Our target was the acylphosphatase of Saccharopolyspora erythraea: MVTDAQQARLTAWVHGRVQGVGFRWWTRARALELGLAGSATNLPGNRVEVVAEGPRESCERLLEALRSPDTPGDVDHVAEQWSEPKGGLTGFVER

We started from a minibinder of 64 residues: SGPETEEERRQVSEPARSLIGEIRYLIEKLRENRGSGLAEKYARKLRNAIRHLKNLISMIKAMA

Modelled complex:
Amino acid sequence: MVTDAQQARLTAWVHGRVQGVGFRWWTRARALELGLAGSATNLPGNRVEVVAEGPRESCERLLEALRSPDTPGDVDHVAEQWSEPKGGLTGFVER
Amino acid sequence: SGPETEEERRQVSEPARSLIGEIRYLIEKLRENRGSGLAEKYARKLRNAIRHLKNLISMIKAMA
Repeated sequence: MVTDAQQARLTAWVHGRVQGVGFRWWTRARALELGLAGSATNLPGNRVEVVAEGPRESCERLLEALRSPDTPGDVDHVAEQWSEPKGGLTGFVER
Repeated sequence: SGPETEEERRQVSEPARSLIGEIRYLIEKLRENRGSGLAEKYARKLRNAIRHLKNLISMIKAMA
């Protein structure tokens, strides 16, 4: 069983009509509710890069939210990458 | 009295403009797609965008 205390780093690339629609703000709000640190960054090619560090289960909940119908805009798909936490992140910022 | 900065004001005004724009877009999409299979999608998105704006407004009030 994976415990809530297990730390992880999620990098997600959200593709779609996701810029200029409040998506980064929405993502930050969800991440803060989950106790996650990281960022949501507009990238070229109609993408938002979401980086989140914290408990593995909380990162999984954030990923679930990014794929949900509750997002601002229109998400076409989310590519995910999991890695070891690096530390050094404070708060969750929009870029 | 907590700090108020240009960055803090931008952090709430920018998403507010984005959400208002999204609401306008969704109202138009709902109007354009009245009676089609897409109407439910746009209606749900509109309800969500309005809820998101309400949440943002609540956050702004908590900063005051």

Consider the site first. On the target, a loop of Gly20, Val21 and Gly22 led into a helix bearing Phe23, Arg24, Trp25, Trp26 and Arg30. The loop from Pro69 to Gly73 and the strand residues Arg17 and Asp74 completed the surface, which the binder met with two helices.

Every structure and binding effect here was computed, and none was measured. Each mutant was compared with the parent sequence, meaning the best design up to that point.

## Lysine 41 to glutamate

On the binder's second helix, Lys41 formed a salt bridge with the target's Asp74. Reversing its charge was predicted to be harmless, though no improvement. Glu41 made no lasting contact with the target, so the bridge probably contributed little. Lysine stayed.

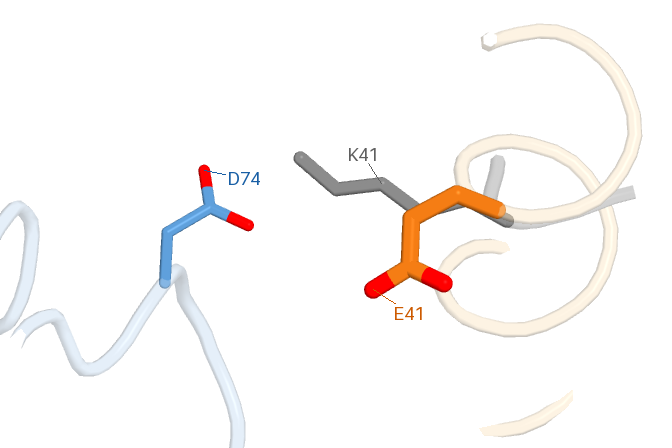
Lysine 41 to glutamate beside target Asp74, with the old side chain gray, the new one orange and the target blue. In every panel, a dashed line is a polar contact in that particular model; the text goes by what most predictions agree on, which may be fewer bonds.

## Lysine 45 to serine

One turn along, Lys45 donated hydrogen bonds to the target backbone at Thr71 and Gly73. Serine was predicted to weaken binding greatly, and no reliable bound arrangement emerged. Presumably it was too short to reach that loop.

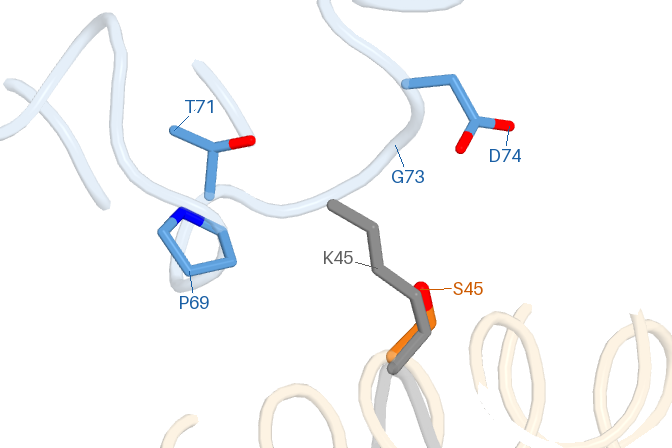
Lysine 45 to serine, laid onto the parent's pose, with target Pro69, Thr71, Gly73 and Asp74.

## Asparagine 48 to tyrosine

The binder's Asn48 hydrogen-bonded to the backbone of target Pro69. Tyrosine here was computed to be unfavorable. It rested against target Pro69 and Asp70, while binder Glu14 lost its salt bridge to target Arg24. The bulky ring may have nudged the binder out of position.

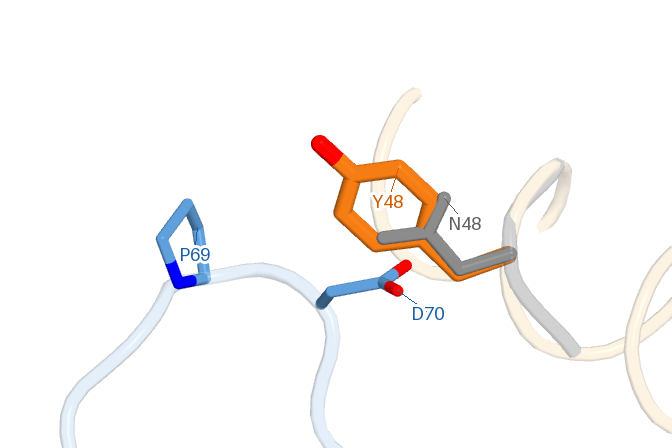
Asparagine 48 to tyrosine, beside target Pro69 and Asp70.

## Leucine 19 to lysine

On the binder's first helix, Leu19 lay against the target's Gly22 and Trp25. Lysine was predicted to destabilize the complex severely. The mutant could not be placed with confidence, perhaps because burying a charge in this nonpolar contact was costly.

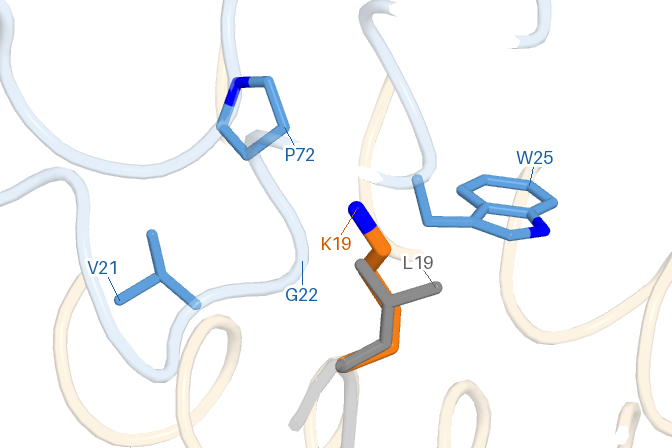
Leucine 19 to lysine, among target Val21, Gly22, Trp25 and Pro72.

## Leucine 19 to glutamate

The same leucine, next to target Gly22 and Trp25, was also exchanged for a negative residue. This substitution was computed to be highly unfavorable, again leaving the binder's placement uncertain. With both charges faring badly, the likely requirement was a hydrophobic side chain.

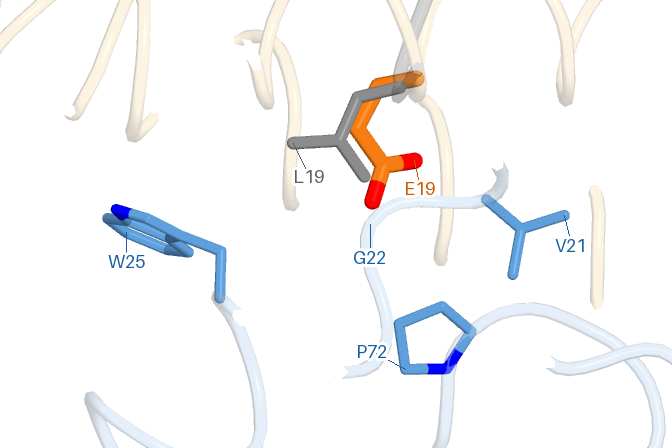
Leucine 19 to glutamate, among target Val21, Gly22, Trp25 and Pro72.

## Serine 18 to lysine

The binder's Ser18 sat against target Gly20 and Val21. Lysine was predicted to weaken binding. It kept those contacts but brought a positive charge near target Arg24, suggesting repulsion. Binder Glu14 lost its bridge to that arginine, and binder Leu19 lost touch with target Gly22.

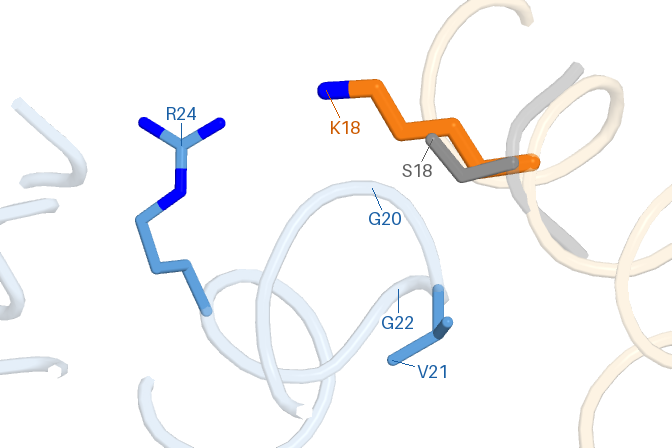
Serine 18 to lysine, with target Gly20, Val21, Gly22 and Arg24.

## Tyrosine 25 to methionine

Farther along the first helix, Tyr25 leaned on the target's Arg17. The substitution was predicted to be very harmful. Methionine only grazed the arginine, and binder Leu19 came away from target Trp25. A flexible chain probably could not replace the broad face of a ring.

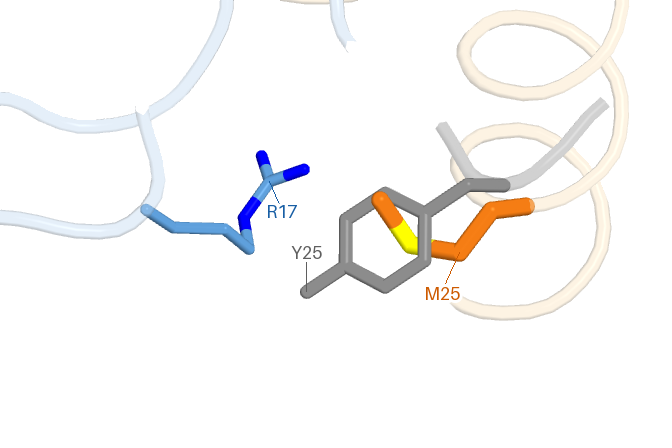
Tyrosine 25 to methionine, beside target Arg17.

## Serine 18 to tyrosine

Here an aromatic residue replaced the small serine that touched target Gly20 and Val21. The change was computed to be unfavorable. Tyr18 touched the same residues, but binder Glu14 parted from target Arg24, and binder Leu19 from target Gly22. Crowding was a plausible cause.

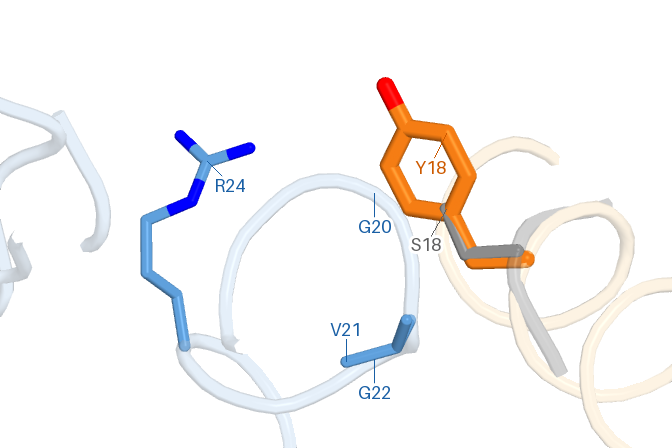
Serine 18 to tyrosine, with target Gly20, Val21, Gly22 and Arg24.

## Tyrosine 25 to phenylalanine

This substitution removed the hydroxyl from the binder ring that met target Arg17. Its effect was computed to be neutral, and tyrosine was retained. Phe25 still lay against the arginine, and binder Lys45 gained a hydrogen bond to target Thr71. Taken with the methionine mutant, this suggested that the ring mattered more than the hydroxyl.

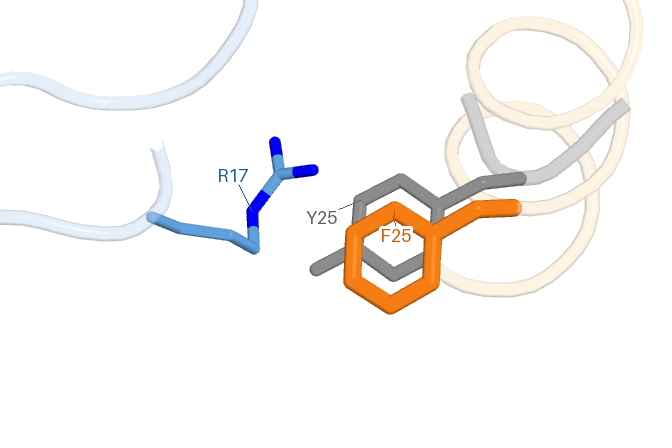
Tyrosine 25 to phenylalanine, beside target Arg17.

## Serine 18 to glutamate

Back at the binder's Ser18, against target Gly20 and Val21, an acidic side chain went in. It was predicted to strengthen binding, and this mutant became the parent sequence. Glu18 kept the packing, hydrogen-bonded to the backbone of target Gly22 and formed a salt bridge with target Arg24. Its carboxylate probably suited both the arginine and the backbone amides typically exposed where a helix begins.

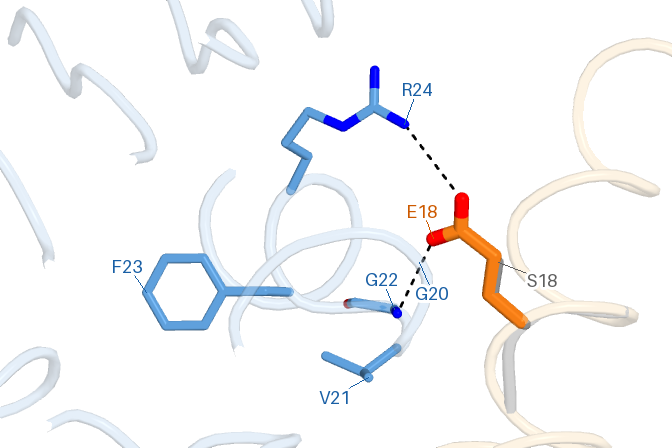
Serine 18 to glutamate, with target Gly20 through Arg24.

## Glutamate 22 to arginine

The binder's Glu22 made a salt bridge with target Arg17, touched target Val21 and hydrogen-bonded to the target backbone at Gly73. Arginine was predicted to destabilize the complex greatly. No convincing bound structure was found, possibly because a long, positive side chain now confronted Arg17.

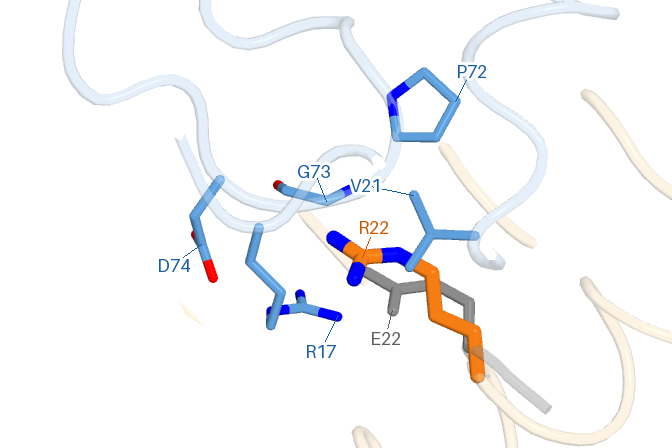
Glutamate 22 to arginine, laid onto the parent's pose, with target Arg17, Val21, Pro72, Gly73 and Asp74.

## Lysine 45 to arginine

The binder's Lys45 held the target backbone at Thr71 and Gly73. Arginine was predicted to be harmless, without any clear gain, and was not kept. It preserved those bonds, added others to target Thr71 and the Pro69 backbone, and formed a salt bridge with target Asp74. Binder Glu18 also settled against target Gly22. Either long, positive side chain apparently sufficed.

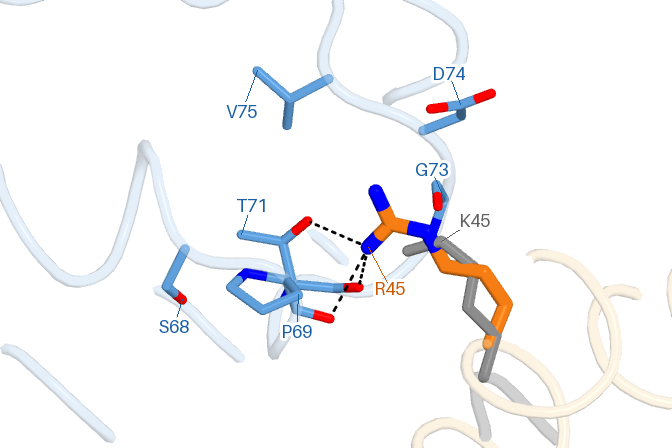
Lysine 45 to arginine, with target Ser68, Pro69, Thr71, Gly73, Asp74 and Val75.

## Asparagine 48 to serine

In the current parent sequence, Asn48 only brushed target Pro69 and Asp70. Serine left predicted binding about the same, so asparagine remained. Ser48 hydrogen-bonded to the backbone and side chain of Asp70, and binder Glu18 gained packing against target Gly22. Modestly sized polar residues seemed interchangeable here.

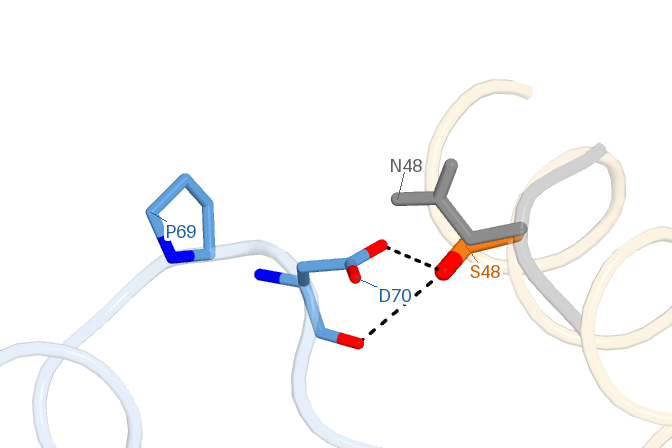
Asparagine 48 to serine, beside target Pro69 and Asp70.

## Glutamate 22 to leucine

Next, a hydrophobic residue replaced binder Glu22, the partner of target Arg17, Val21 and Gly73. The exchange was computed to be neutral and was not carried forward. Leucine gave up the salt bridge and hydrogen bond but nestled against target Val21, Pro72 and Gly73. Nonpolar packing may have made up for the lost polar contacts.

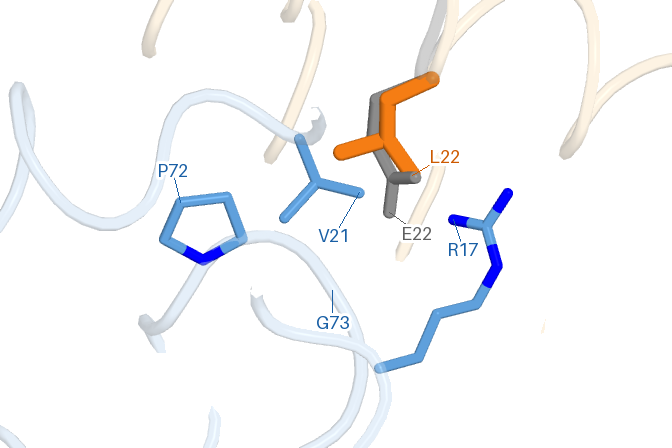
Glutamate 22 to leucine, with target Arg17, Val21, Pro72 and Gly73.

## Glutamate 18 to threonine

The binder's Glu18 touched target Gly20 and Val21, bonded to the target's Gly22 backbone and paired with target Arg24. Threonine was predicted to weaken binding sharply. It kept the loop contacts but lacked the salt bridge, and binder Glu22 lost its bond to the backbone of target Gly73. This pointed to charge as glutamate's likely advantage.

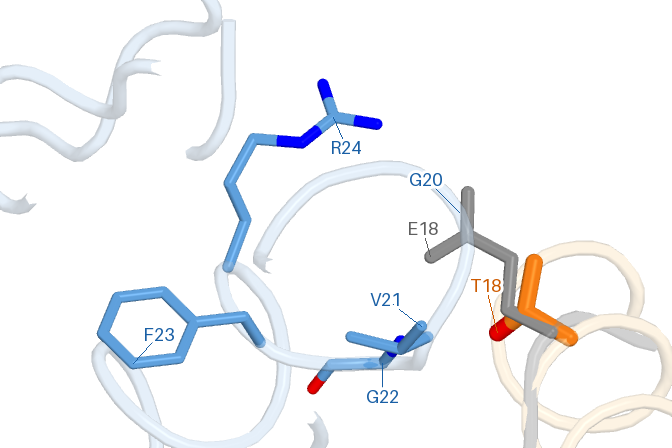
Glutamate 18 to threonine, with target Gly20 through Arg24.

## Leucine 19 to phenylalanine

The binder's Leu19, resting on target Gly22 and Trp25, gave way to an aromatic residue. Phenylalanine was predicted to stabilize the complex and entered the parent sequence. It kept both contacts and reached target Pro72, probably filling the nonpolar space more fully.

Elsewhere, binder Arg44 gained a salt bridge to target Asp70 as binder Arg51 lost one. Binder His52 gave up its bond to the Asp70 backbone and its contact with Pro72.

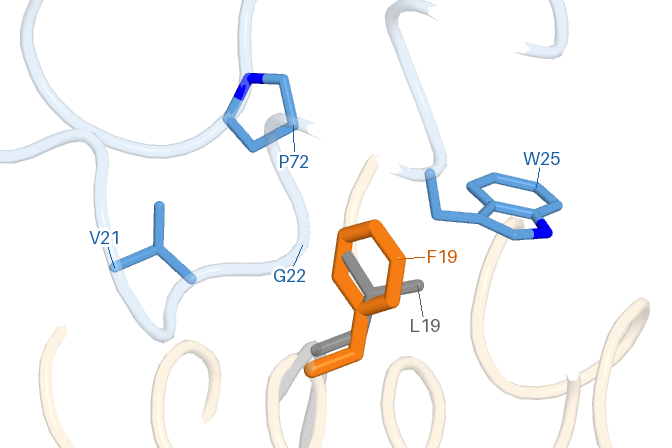
Leucine 19 to phenylalanine, among target Val21, Gly22, Trp25 and Pro72.

## Isoleucine 60 to leucine

Near the end of the binder's second helix, Ile60 had no persistent contact with the target. Leucine was predicted to be helpful and was carried forward. It made no persistent contact either, although binder Asn48 gained a hydrogen bond to target Asp70. The contacts did not clearly explain the result; leucine's greater preference for helices might have contributed.

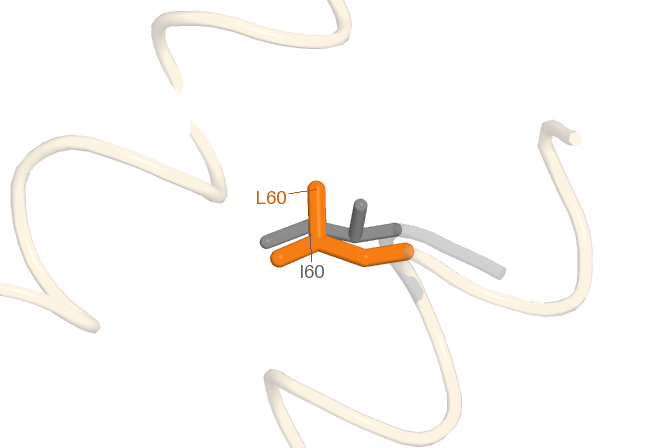
Isoleucine 60 to leucine, with no target residue near enough to draw.

## Arginine 44 to tyrosine

The binder's Arg44 lay against target Pro69 and formed a salt bridge with target Asp70. Tyrosine was computed to be about as favorable, so arginine stayed. Tyr44 touched both residues and hydrogen-bonded to Asp70, while binder Asn48 lost its own bond to that aspartate. The gains and losses may have cancelled.

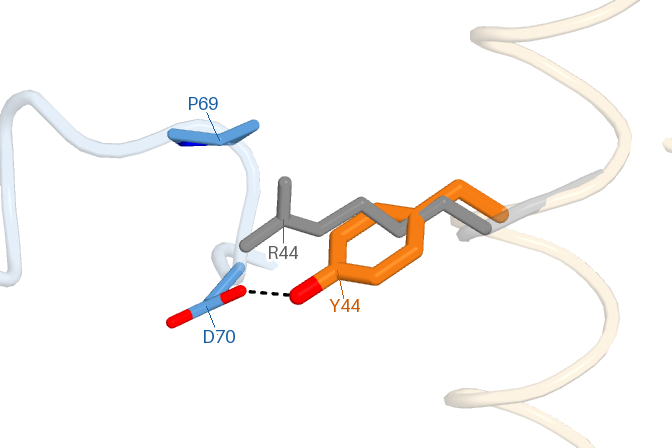
Arginine 44 to tyrosine, beside target Pro69 and Asp70.

## What the predictions favored

The best design overall had this sequence: SGPETEEERRQVSEPAREFIGEIRYLIEKLRENRGSGLAEKYARKLRNAIRHLKNLISMLKAMA

It combined serine 18 to glutamate, leucine 19 to phenylalanine and isoleucine 60 to leucine. Together these were predicted to strengthen binding greatly over the start, and the interface was modelled with confidence.

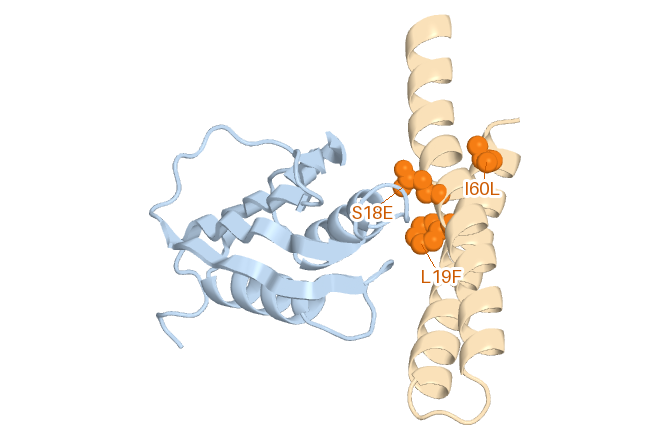
The final complex, with the target pale blue, the binder pale orange and side chains that differ from the start as orange spheres.

So what did this target want? On the binder's first helix, the predictions favored glutamate at 18, facing target Arg24, and a large hydrophobic residue at 19, preferably phenylalanine, against target Gly22, Trp25 and Pro72. They favored an aromatic ring at 25 against target Arg17, while 22 accepted either glutamate or leucine.

On the second helix, they favored a long, positive side chain at 45 to reach the target backbone at Thr71 and Gly73, a compact polar residue at 48, and leucine at 60, away from the interface. Positions 41 and 44 tolerated the substitutions tried. Binder Pro15, His52 and Leu56 also met target Trp25, with His52 reaching target Trp26, but these were never varied.

The predictions argued against a charge at binder position 19, lysine, tyrosine or threonine at 18, and arginine at 22. They likewise disfavored losing the ring at 25, shortening the side chain at 45, or placing a bulky ring at 48.